# A nanobody against a Bacillaceae cytosolic protein

Target sequence: MEVGTLKLFARFRNSCETNEGHGDADLRTHYYRANKDTLFVTVEGIIKKRKGTVITDSSKERGEIAADITNPFASFLIATIVTVRPFETAVDFHLSTERFSPLGNYPALKKVILELYEELDKAHTYIGAGKNAE

Starting nanobody (VHH): QVQLQESGGGLVQAGGSLRLSCAASGNVIRRFPNGWYRQAPGKERELVAGILRSGGTDYADSVKGRFTISRDNAKNTVYLQMNSLKPEDTAVYYCAVWKNGNVGGPGGVDYWGQGTQVTVSS

In silico complex, binder last:
Amino acid sequence: MEVGTLKLFARFRNSCETNEGHGDADLRTHYYRANKDTLFVTVEGIIKKRKGTVITDSSKERGEIAADITNPFASFLIATIVTVRPFETAVDFHLSTERFSPLGNYPALKKVILELYEELDKAHTYIGAGKNAE
Amino acid sequence: QVQLQESGGGLVQAGGSLRLSCAASGNVIRRFPNGWYRQAPGKERELVAGILRSGGTDYADSVKGRFTISRDNAKNTVYLQMNSLKPEDTAVYYCAVWKNGNVGGPGGVDYWGQGTQVTVSS
């Protein structure tokens, strides 16, 4: 039986992200009643506070924060903070890993994202998830 | 919008070399696994080389020892150095980035380049 030619690249689902129309309601974009700059500082603080996390890139202008995470395992986080309208700001996350796991890493990646949203929801007025089209 | 643009293709004699480049309009090359597919006329796209965010690389058996994938994170550009080219390497070469899908599968590719033609004459 011929096996795939790029074994290092034969991996199960190794990323989890949030977006507006995500099929998983838990992973739809969170919106907050705060301006972008205020929310950026809060998101950056939450990421820094997480043990074993190192911010590798941070741009308030672009509304992006990138970080290496070690808990529960080595992974790469990108947070995106975007103004939708005055005092309505969206936060999205993308988390990925190169960890090999026969059963996949998706539930653990999702759990990290949900923990980040939980902390953020406590710090700012959460006003909704996802922009529903009709 | 992320765009990937390949360059460096062309016509070369068997035994020759070419270096392909794929420049990204965003930070996707340095942030996500990426690699090179090729598609010969009448055949399916095949993954020939890949590089992980961490820098780990792997190759199809048909190109091992002849092709080298590398990356310049500052330029968000990935390269494919192709040596000892053979007529069977003739194909359109595409760069690809996996952001969310299963890495290594064509169905998991989030961004494709336009492709660059490589033709190896005997």
């Amino acid at each position: 039986m011929e096996v795939g030619t790029l074994k290092l690249f034969a991996r199960f689902r190794n990323s989890c992200e949030t977006n507006e129309g995500h099929g998983d309601a838990d992973l739809r974009t969170h919106y907050y009643r705060a301006n972008k700059d205020t929310l950026f500082v809060t998101v950056e603080g939450i990421i820094k506070k997480r043990k074993g996390t190192v911010i590798t890139d941070s741009s308030k202008e672009r509304g992006e924060i990138a970080a290496d995470i070690t808990n529960p395992f080595a992974s790469f986080l990108i947070a995106t903070i975007v103004t939708v309208r005055p005092f309505e700001t969206a936060v999205d996350f993308h988390l990925s890993t190169e960890r090999f796991s026969p059963l996949g890493n998706y539930p653990a990646l999702k759990k990290v994202i949900l923990e980040l949203y939980e902390e953020l929801d406590k710090a700012h007025t959460y006003i909704g998830a996802g922009k529903n089209a009709e | 919008q992320v765009q990937l643009q390949e360059s460096g293709g062309g016509l070369v004699q068997a035994g020759g070399s070419l270096r392909l480049s794929c420049a990204a309009s965003g930070n996707v090359i340095r942030r996500f696994p990426n690699g090179w597919y090729r598609q010969a006329p009448g055949k399916e796209r095949e993954l020939v080389a890949g590089i992980l965010r961490s820098g780990g690389t792997d190759y199809a058996d048909s190109v091992k020892g002849r092709f080298t994938i590398s990356r310049d994170n500052a330029k968000n550009t990935v390269y494919l150095q192709m040596n000892s080219l053979k007529p069977e390497d003739t194909a359109v070469y595409y760069c690809a980035v996996w952001k969310n899908g299963n890495v290594g599968g064509p169905g998991g590719v989030d961004y494709w380049g336009q492709g660059t033609q490589v033709t190896v004459s005997s």

The target is a cytosolic protein from Bacillaceae, or possibly one domain of it. The site lies largely on strands, where the target's acidic Glu17, Asp57, Glu64 and Asp68 accompany Ala66, Phe76, Ile78 and His94. Its helical Phe12 and loop residues such as Asn14 and Glu98 also belong to the site.

All structures and binding outcomes here come from computer models rather than measurements. Numbering runs sequentially along each chain, without an antibody scheme. Every replacement is in the nanobody, and each variant is compared with the parent sequence, the best design up to that point.

## CDR3 and its surroundings

What happens when Asn34 to Arg, Gly50 to Thr and Asn102 to Tyr are combined?

Prediction: Binding is greatly reduced, and the model cannot place the nanobody reliably. In the parent sequence, Asn34 (CDR1) and Gly50 (CDR2) graze target Phe9, while Asn102 (CDR3) rests on target Phe12 and hydrogen-bonds to the Arg13 backbone. All three replacements add bulk, so crowding is plausible, but none can be blamed individually.

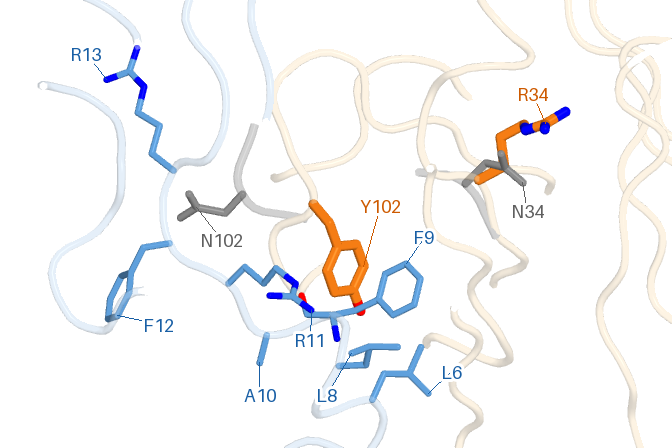
Asn102 to Tyr and Asn34 to Arg near target Phe9, Phe12 and Arg13, with old side chains gray, new ones orange and target residues blue. Each close-up shows one of several predicted models, with close polar atoms joined by dashes; the text goes by what most predictions agree on, which may be fewer bonds.

What does Val103 to Leu do in CDR3?

Prediction: Binding is essentially unchanged. Either hydrophobic side chain lies against target Phe9. The nanobody's Gly104 gains a backbone hydrogen bond to that residue without a clear benefit, and the parent sequence stays.

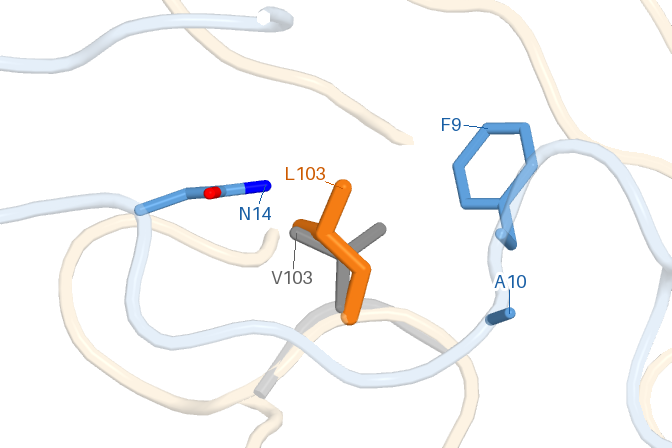
Val103 to Leu beside target Phe9, Ala10 and Asn14.

How does Asn100 to Tyr fare in the same loop?

Prediction: The calculation strongly disfavors it and finds no dependable complex. The small amide of Asn100 hydrogen-bonds to target Glu17 and His94. A large aromatic ring probably cannot fit the same space.

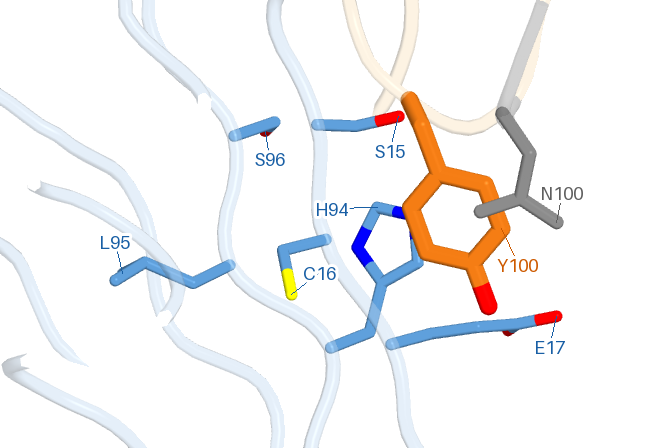
Asn100 to Tyr with target Ser15, Glu17, His94 and Ser96.

## CDR1 and the target's strands

What follows from Phe32 to His in CDR1?

Prediction: Binding is improved, and this variant becomes the parent sequence. Phe32 packs against target Ile78 and His94, whereas the smaller, more polar histidine only brushes them. Elsewhere, the nanobody's Pro33 and Leu47 gain contact with target Phe9 and its Val103 with target Arg11, while its Leu52 leaves target Leu8. The benefit may lie in this resettling, since the contacts at position 32 do not explain it.

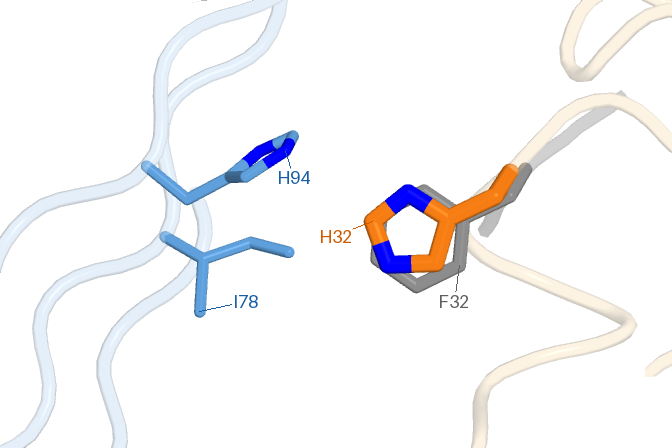
Phe32 to His next to target Ile78 and His94.

What is the combined effect of Arg31 to Tyr, Leu52 to Arg and Asn100 to Asp?

Prediction: The variant is superior by the score, and all three replacements carry forward. Arg31 forms salt bridges with target Asp57 and Glu64. Tyrosine hydrogen-bonds to both instead, keeps the packing on target Phe76 and Ile78, and adds packing on Ala66 and Glu64. A ring with a polar tip seems well matched to this partly greasy, partly acidic patch.

In CDR2, Arg52 gives up leucine's contacts with target Phe9 and Arg11 but forms a salt bridge with Glu98. Asp100 leaves target Glu17 and His94 and hydrogen-bonds to the backbone of Asn14 and Ser15. The nanobody also shifts on the target, so the gain belongs to the set as a whole.

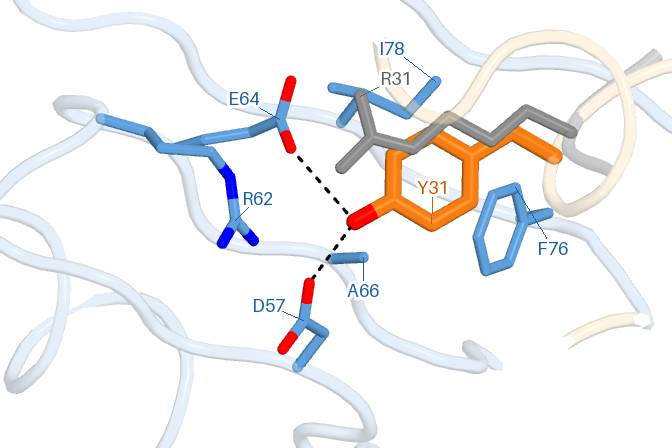
Arg31 to Tyr among target Asp57, Glu64, Ala66, Phe76 and Ile78.

Where does Tyr31 to Ile lead?

Prediction: By the model, this variant is far less likely to bind, and its placement is uncertain. Isoleucine is hydrophobic but short and branched near the backbone. It cannot supply tyrosine's hydrogen bonds to target Asp57 and Glu64, and may also fit poorly over Phe76 and Ile78.

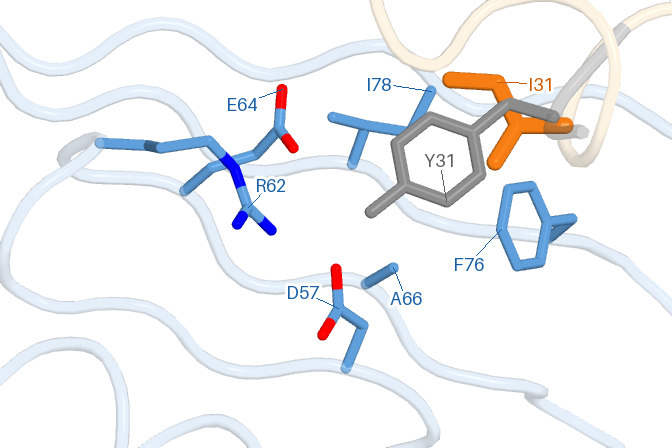
Tyr31 to Ile with target Asp57, Glu64, Phe76 and Ile78.

## Around the target's loops and acidic patch

What do Asn102 to Arg, Gly105 to Pro and Val109 to Pro do together in CDR3?

Prediction: The calculation favors them, making this the new parent sequence. Asn102 by now only skims target Asn14, Thr97 and Glu98, while the longer arginine lies against Asn14 and hydrogen-bonds to the Phe12 backbone. Positions 105 and 109 have no lasting target contact before or after, though prolines may stiffen the loop. The gain comes despite losing the salt bridge from the nanobody's Arg52 and two hydrogen bonds from its Asp100 and Gly101, and cannot be assigned to one replacement.

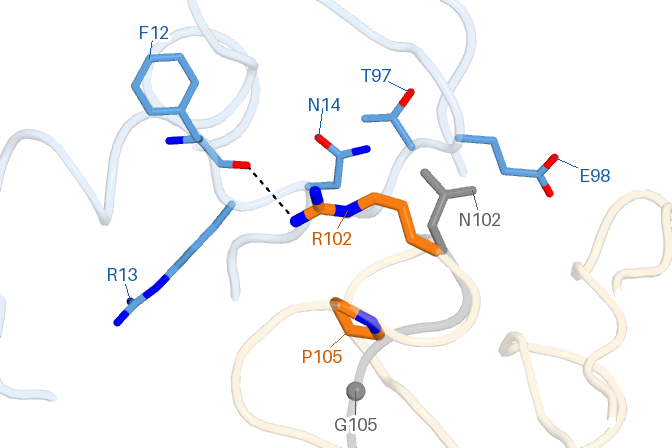
Asn102 to Arg and Gly105 to Pro, shown with target Phe12, Asn14 and Glu98.

How does the model treat Arg53 to Pro, Ser54 to Asn and Asp100 to Lys?

Prediction: Binding is sharply reduced, with no convincing arrangement of the two proteins. Arg53 in CDR2 pairs with target Asp68, packs on Phe76 and hydrogen-bonds through its backbone to Glu98, which Ser54 also holds. Proline lacks both the charge and the backbone NH, while Lys100 reverses the charge beside target Asn14. Any of the three replacements could contribute.

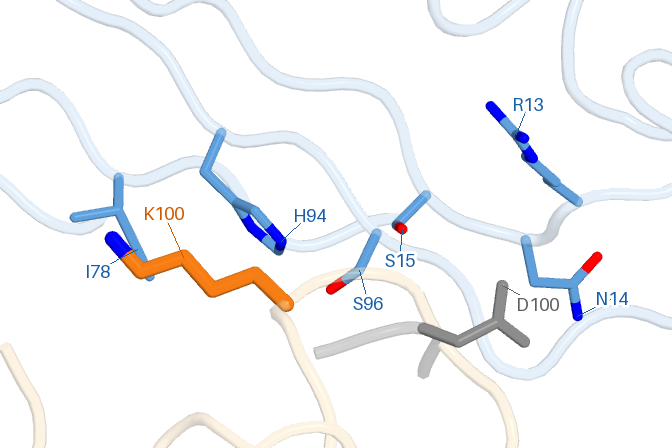
Asp100 to Lys near target Arg13, Asn14 and Ser15.

What comes of Tyr31 to Val, Arg52 to Thr and Gly101 to Asn?

Prediction: The variant is far inferior by the score and has no trustworthy pose. Valine resembles the isoleucine already tried at position 31, which may be explanation enough. Threonine also shortens the side chain that rests on target Glu98, and asparagine adds bulk where glycine lies close to target Ser96, Thr97 and Glu98.

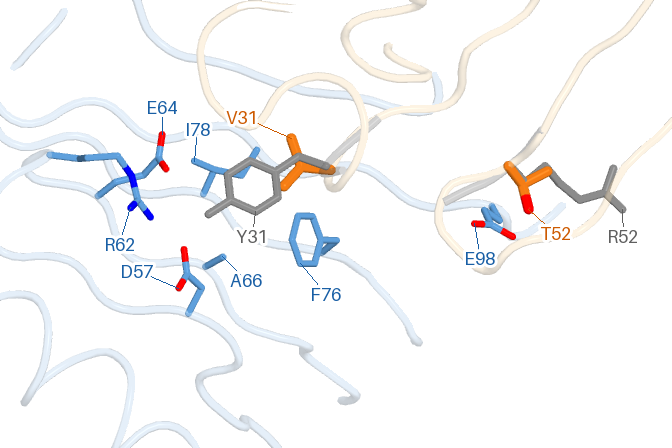
Tyr31 to Val and Arg52 to Thr with target Asp57, Glu64, Phe76 and Glu98.

What about Asp100 to Asn, which restores the starting residue?

Prediction: Binding is reduced. Both side chains pack on target Asn14 and hydrogen-bond to its backbone, so the contacts do not account for the difference. A charged carboxylate may simply be a better hydrogen-bond acceptor here than a neutral amide.

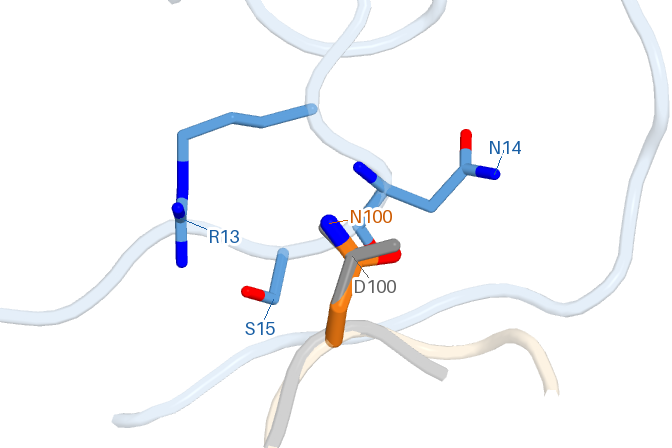
Asp100 to Asn beside target Arg13, Asn14 and Ser15.

How do Tyr31 to Leu, His32 to Phe and Arg52 to Leu compare with the parent sequence?

Prediction: The model rates this variant less likely to bind. Leu31 keeps the packing on target Phe76 and Ile78 but loses the hydrogen bonds to Asp57 and Glu64. Phe32 again packs on target Ile78 and His94, Leu52 touches target Leu8 as well as Glu98, and the pose moves. The added hydrophobic contact apparently does not make up for what is lost, although the three effects cannot be separated.

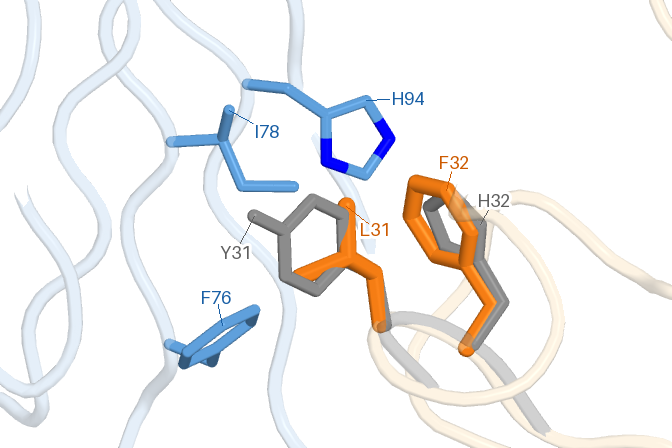
Tyr31 to Leu and His32 to Phe with target Phe76, Ile78 and His94.

What is the effect of Gly101 to Ile in CDR3?

Prediction: It is heavily disfavored by the calculation, which settles on no reliable pose. Glycine makes only glancing contact with target Ser96, Thr97 and Glu98. There may be no room for a bulky side chain, or the loop may need backbone angles that glycine adopts easily.

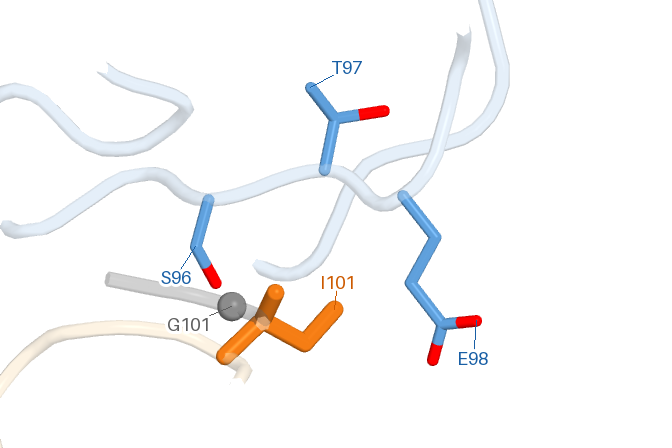
Gly101 to Ile beside target Ser96, Thr97 and Glu98.

How does Tyr31 to Asp turn out?

Prediction: Binding is much reduced, and the modeled complex is unreliable. Aspartate removes the ring that covers target Ala66, Phe76 and Ile78. It also brings negative charge toward target Asp57 and Glu64, which probably repel it.

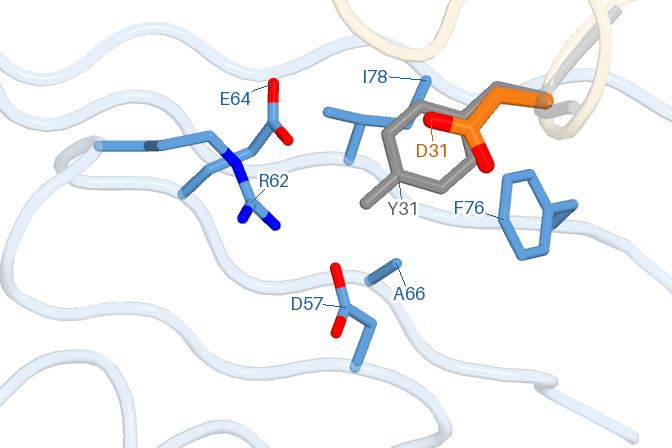
Tyr31 to Asp with target Asp57, Glu64, Ala66, Phe76 and Ile78.

## Contacts with target Glu17, His94 and Glu98

What does Lys99 to Arg do in CDR3?

Prediction: The two are about level by the score, so lysine stays. Arginine keeps the salt bridge with target Glu17, the packing on His94 and the backbone hydrogen bonds to Ser15 and His94. The salt bridge from the nanobody's Arg52 and one hydrogen bond from its Asp100 return without a clear gain. Either long, positive side chain appears to serve.

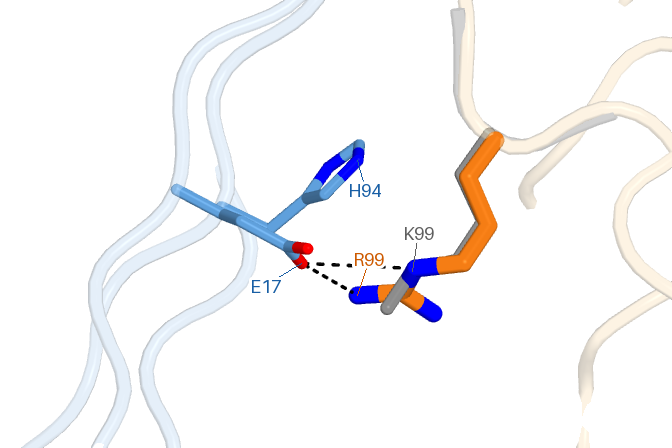
Lys99 to Arg with target Glu17 and His94.

What results from Ser54 to Ile in CDR2?

Prediction: The variant is much less likely to bind, by the model. Serine hydrogen-bonds to target Glu98 through both its hydroxyl and its backbone, whereas isoleucine makes no stable target contact. The nanobody's Arg53 loses its backbone bond to Glu98 too, suggesting that a small polar residue helps the whole turn hold this carboxylate.

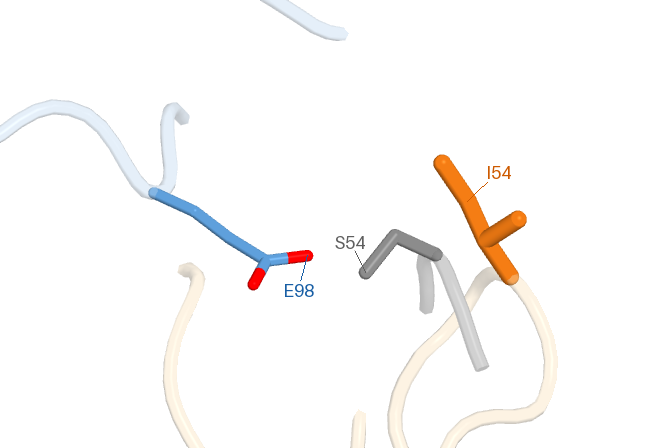
Ser54 to Ile beside target Glu98.

How does Lys99 to Val fare?

Prediction: Binding is markedly reduced. The short, uncharged valine loses the salt bridge with target Glu17 and only grazes Ser15, His94 and Ser96. The pose shifts, the nanobody's Arg52 and Arg53 lose contacts with target Glu98, and its Arg30 trades target Asp57 for Glu64. Position 99 thus seems to anchor more than its own loop.

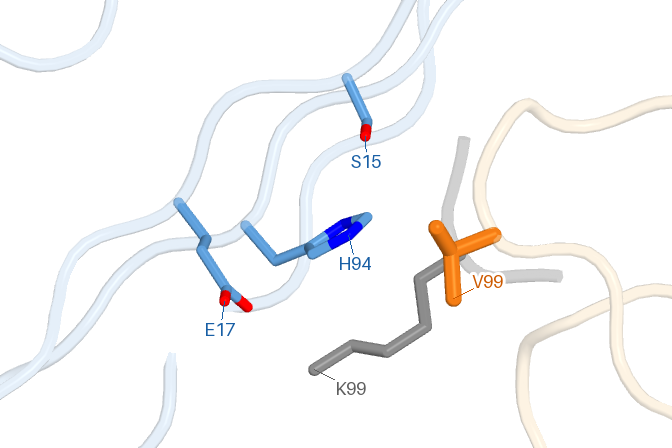
Lys99 to Val with target Ser15, Glu17 and His94.

What happens with Asn27 to Arg, Lys99 to Thr and Arg102 to Phe?

Prediction: The calculation strongly disfavors the combination. In CDR1, Asn27 hydrogen-bonds to target Glu64, whereas arginine sits against the like-charged target Arg62. Thr99 bonds to target Arg13 in place of Glu17, Ser15 and His94. Phe102 swaps contacts with target Phe12 and Asn14 for packing on target Glu98 and Phe100. The loss of lysine is a likely contributor, given the valine result, but is not isolated here.

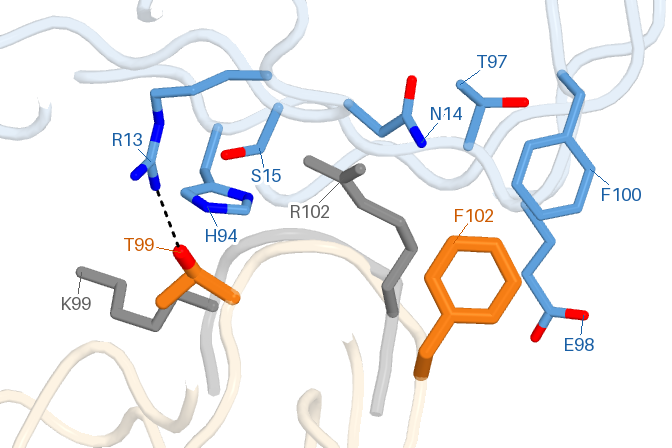
Lys99 to Thr and Arg102 to Phe with target Arg13, Asn14, His94, Glu98 and Phe100.

What is the outcome of Ser54 to Lys, Lys99 to Leu and Arg102 to Trp?

Prediction: By the score, this variant is greatly inferior. Neither Lys54 nor Trp102 keeps a steady hold on the target, so the bonds to its Glu98 and Phe12 disappear. Leu99 packs on target His94 but cannot pair with Glu17. Although lysine's charge complements Glu98, it does not reproduce serine's close hydrogen bonds.

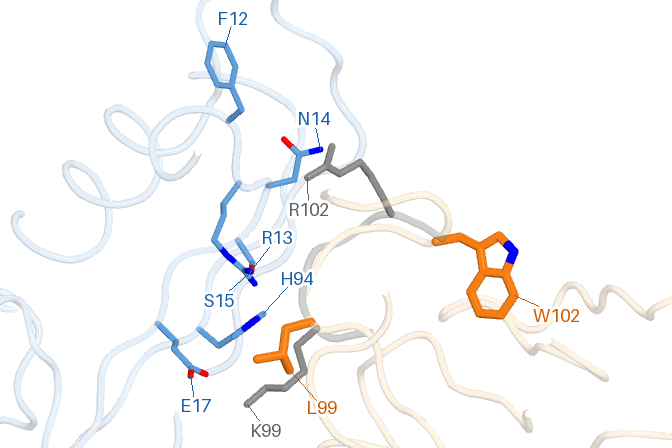
Lys99 to Leu and Arg102 to Trp with target Phe12, Asn14, Glu17 and His94.

## What this target wants from a binder

The best design overall carries Tyr31, His32, Arg52, Asp100, Arg102, Pro105 and Pro109. Its predicted binding is far better than that of the starting nanobody, and its interface is modeled with confidence.

Final sequence: QVQLQESGGGLVQAGGSLRLSCAASGNVIRYHPNGWYRQAPGKERELVAGIRRSGGTDYADSVKGRFTISRDNAKNTVYLQMNSLKPEDTAVYYCAVWKDGRVGPPGGPDYWGQGTQVTVSS

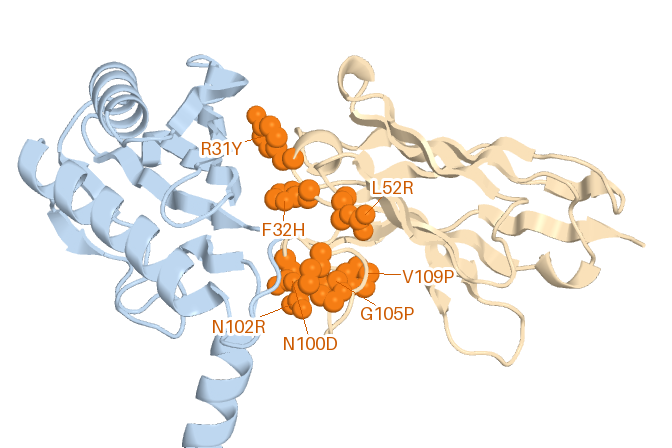
The final complex, with the target pale blue, the nanobody pale orange and side chains that differ from the start as orange spheres.

In CDR1, the predictions favor tyrosine at 31, covering target Ala66, Phe76 and Ile78 while bonding to Asp57 and Glu64, with histidine beside it at 32. In CDR2, they favor a small polar residue at 54 to hold target Glu98. The best design also uses Arg52 against Glu98 and Arg53 against Asp68 and Phe76, though neither is tested alone.

In CDR3, they favor lysine or arginine at 99 for target Glu17, aspartate at 100 for the Asn14 backbone, and glycine at 101. Arg102 and the two prolines are supported only as a group.

The predictions argue against short aliphatic or acidic residues at 31, bulky replacements at 54, 100 and 101, and losing the long, positive side chain at 99. Across this site, they generally favor well-placed polar contacts over added hydrophobic bulk.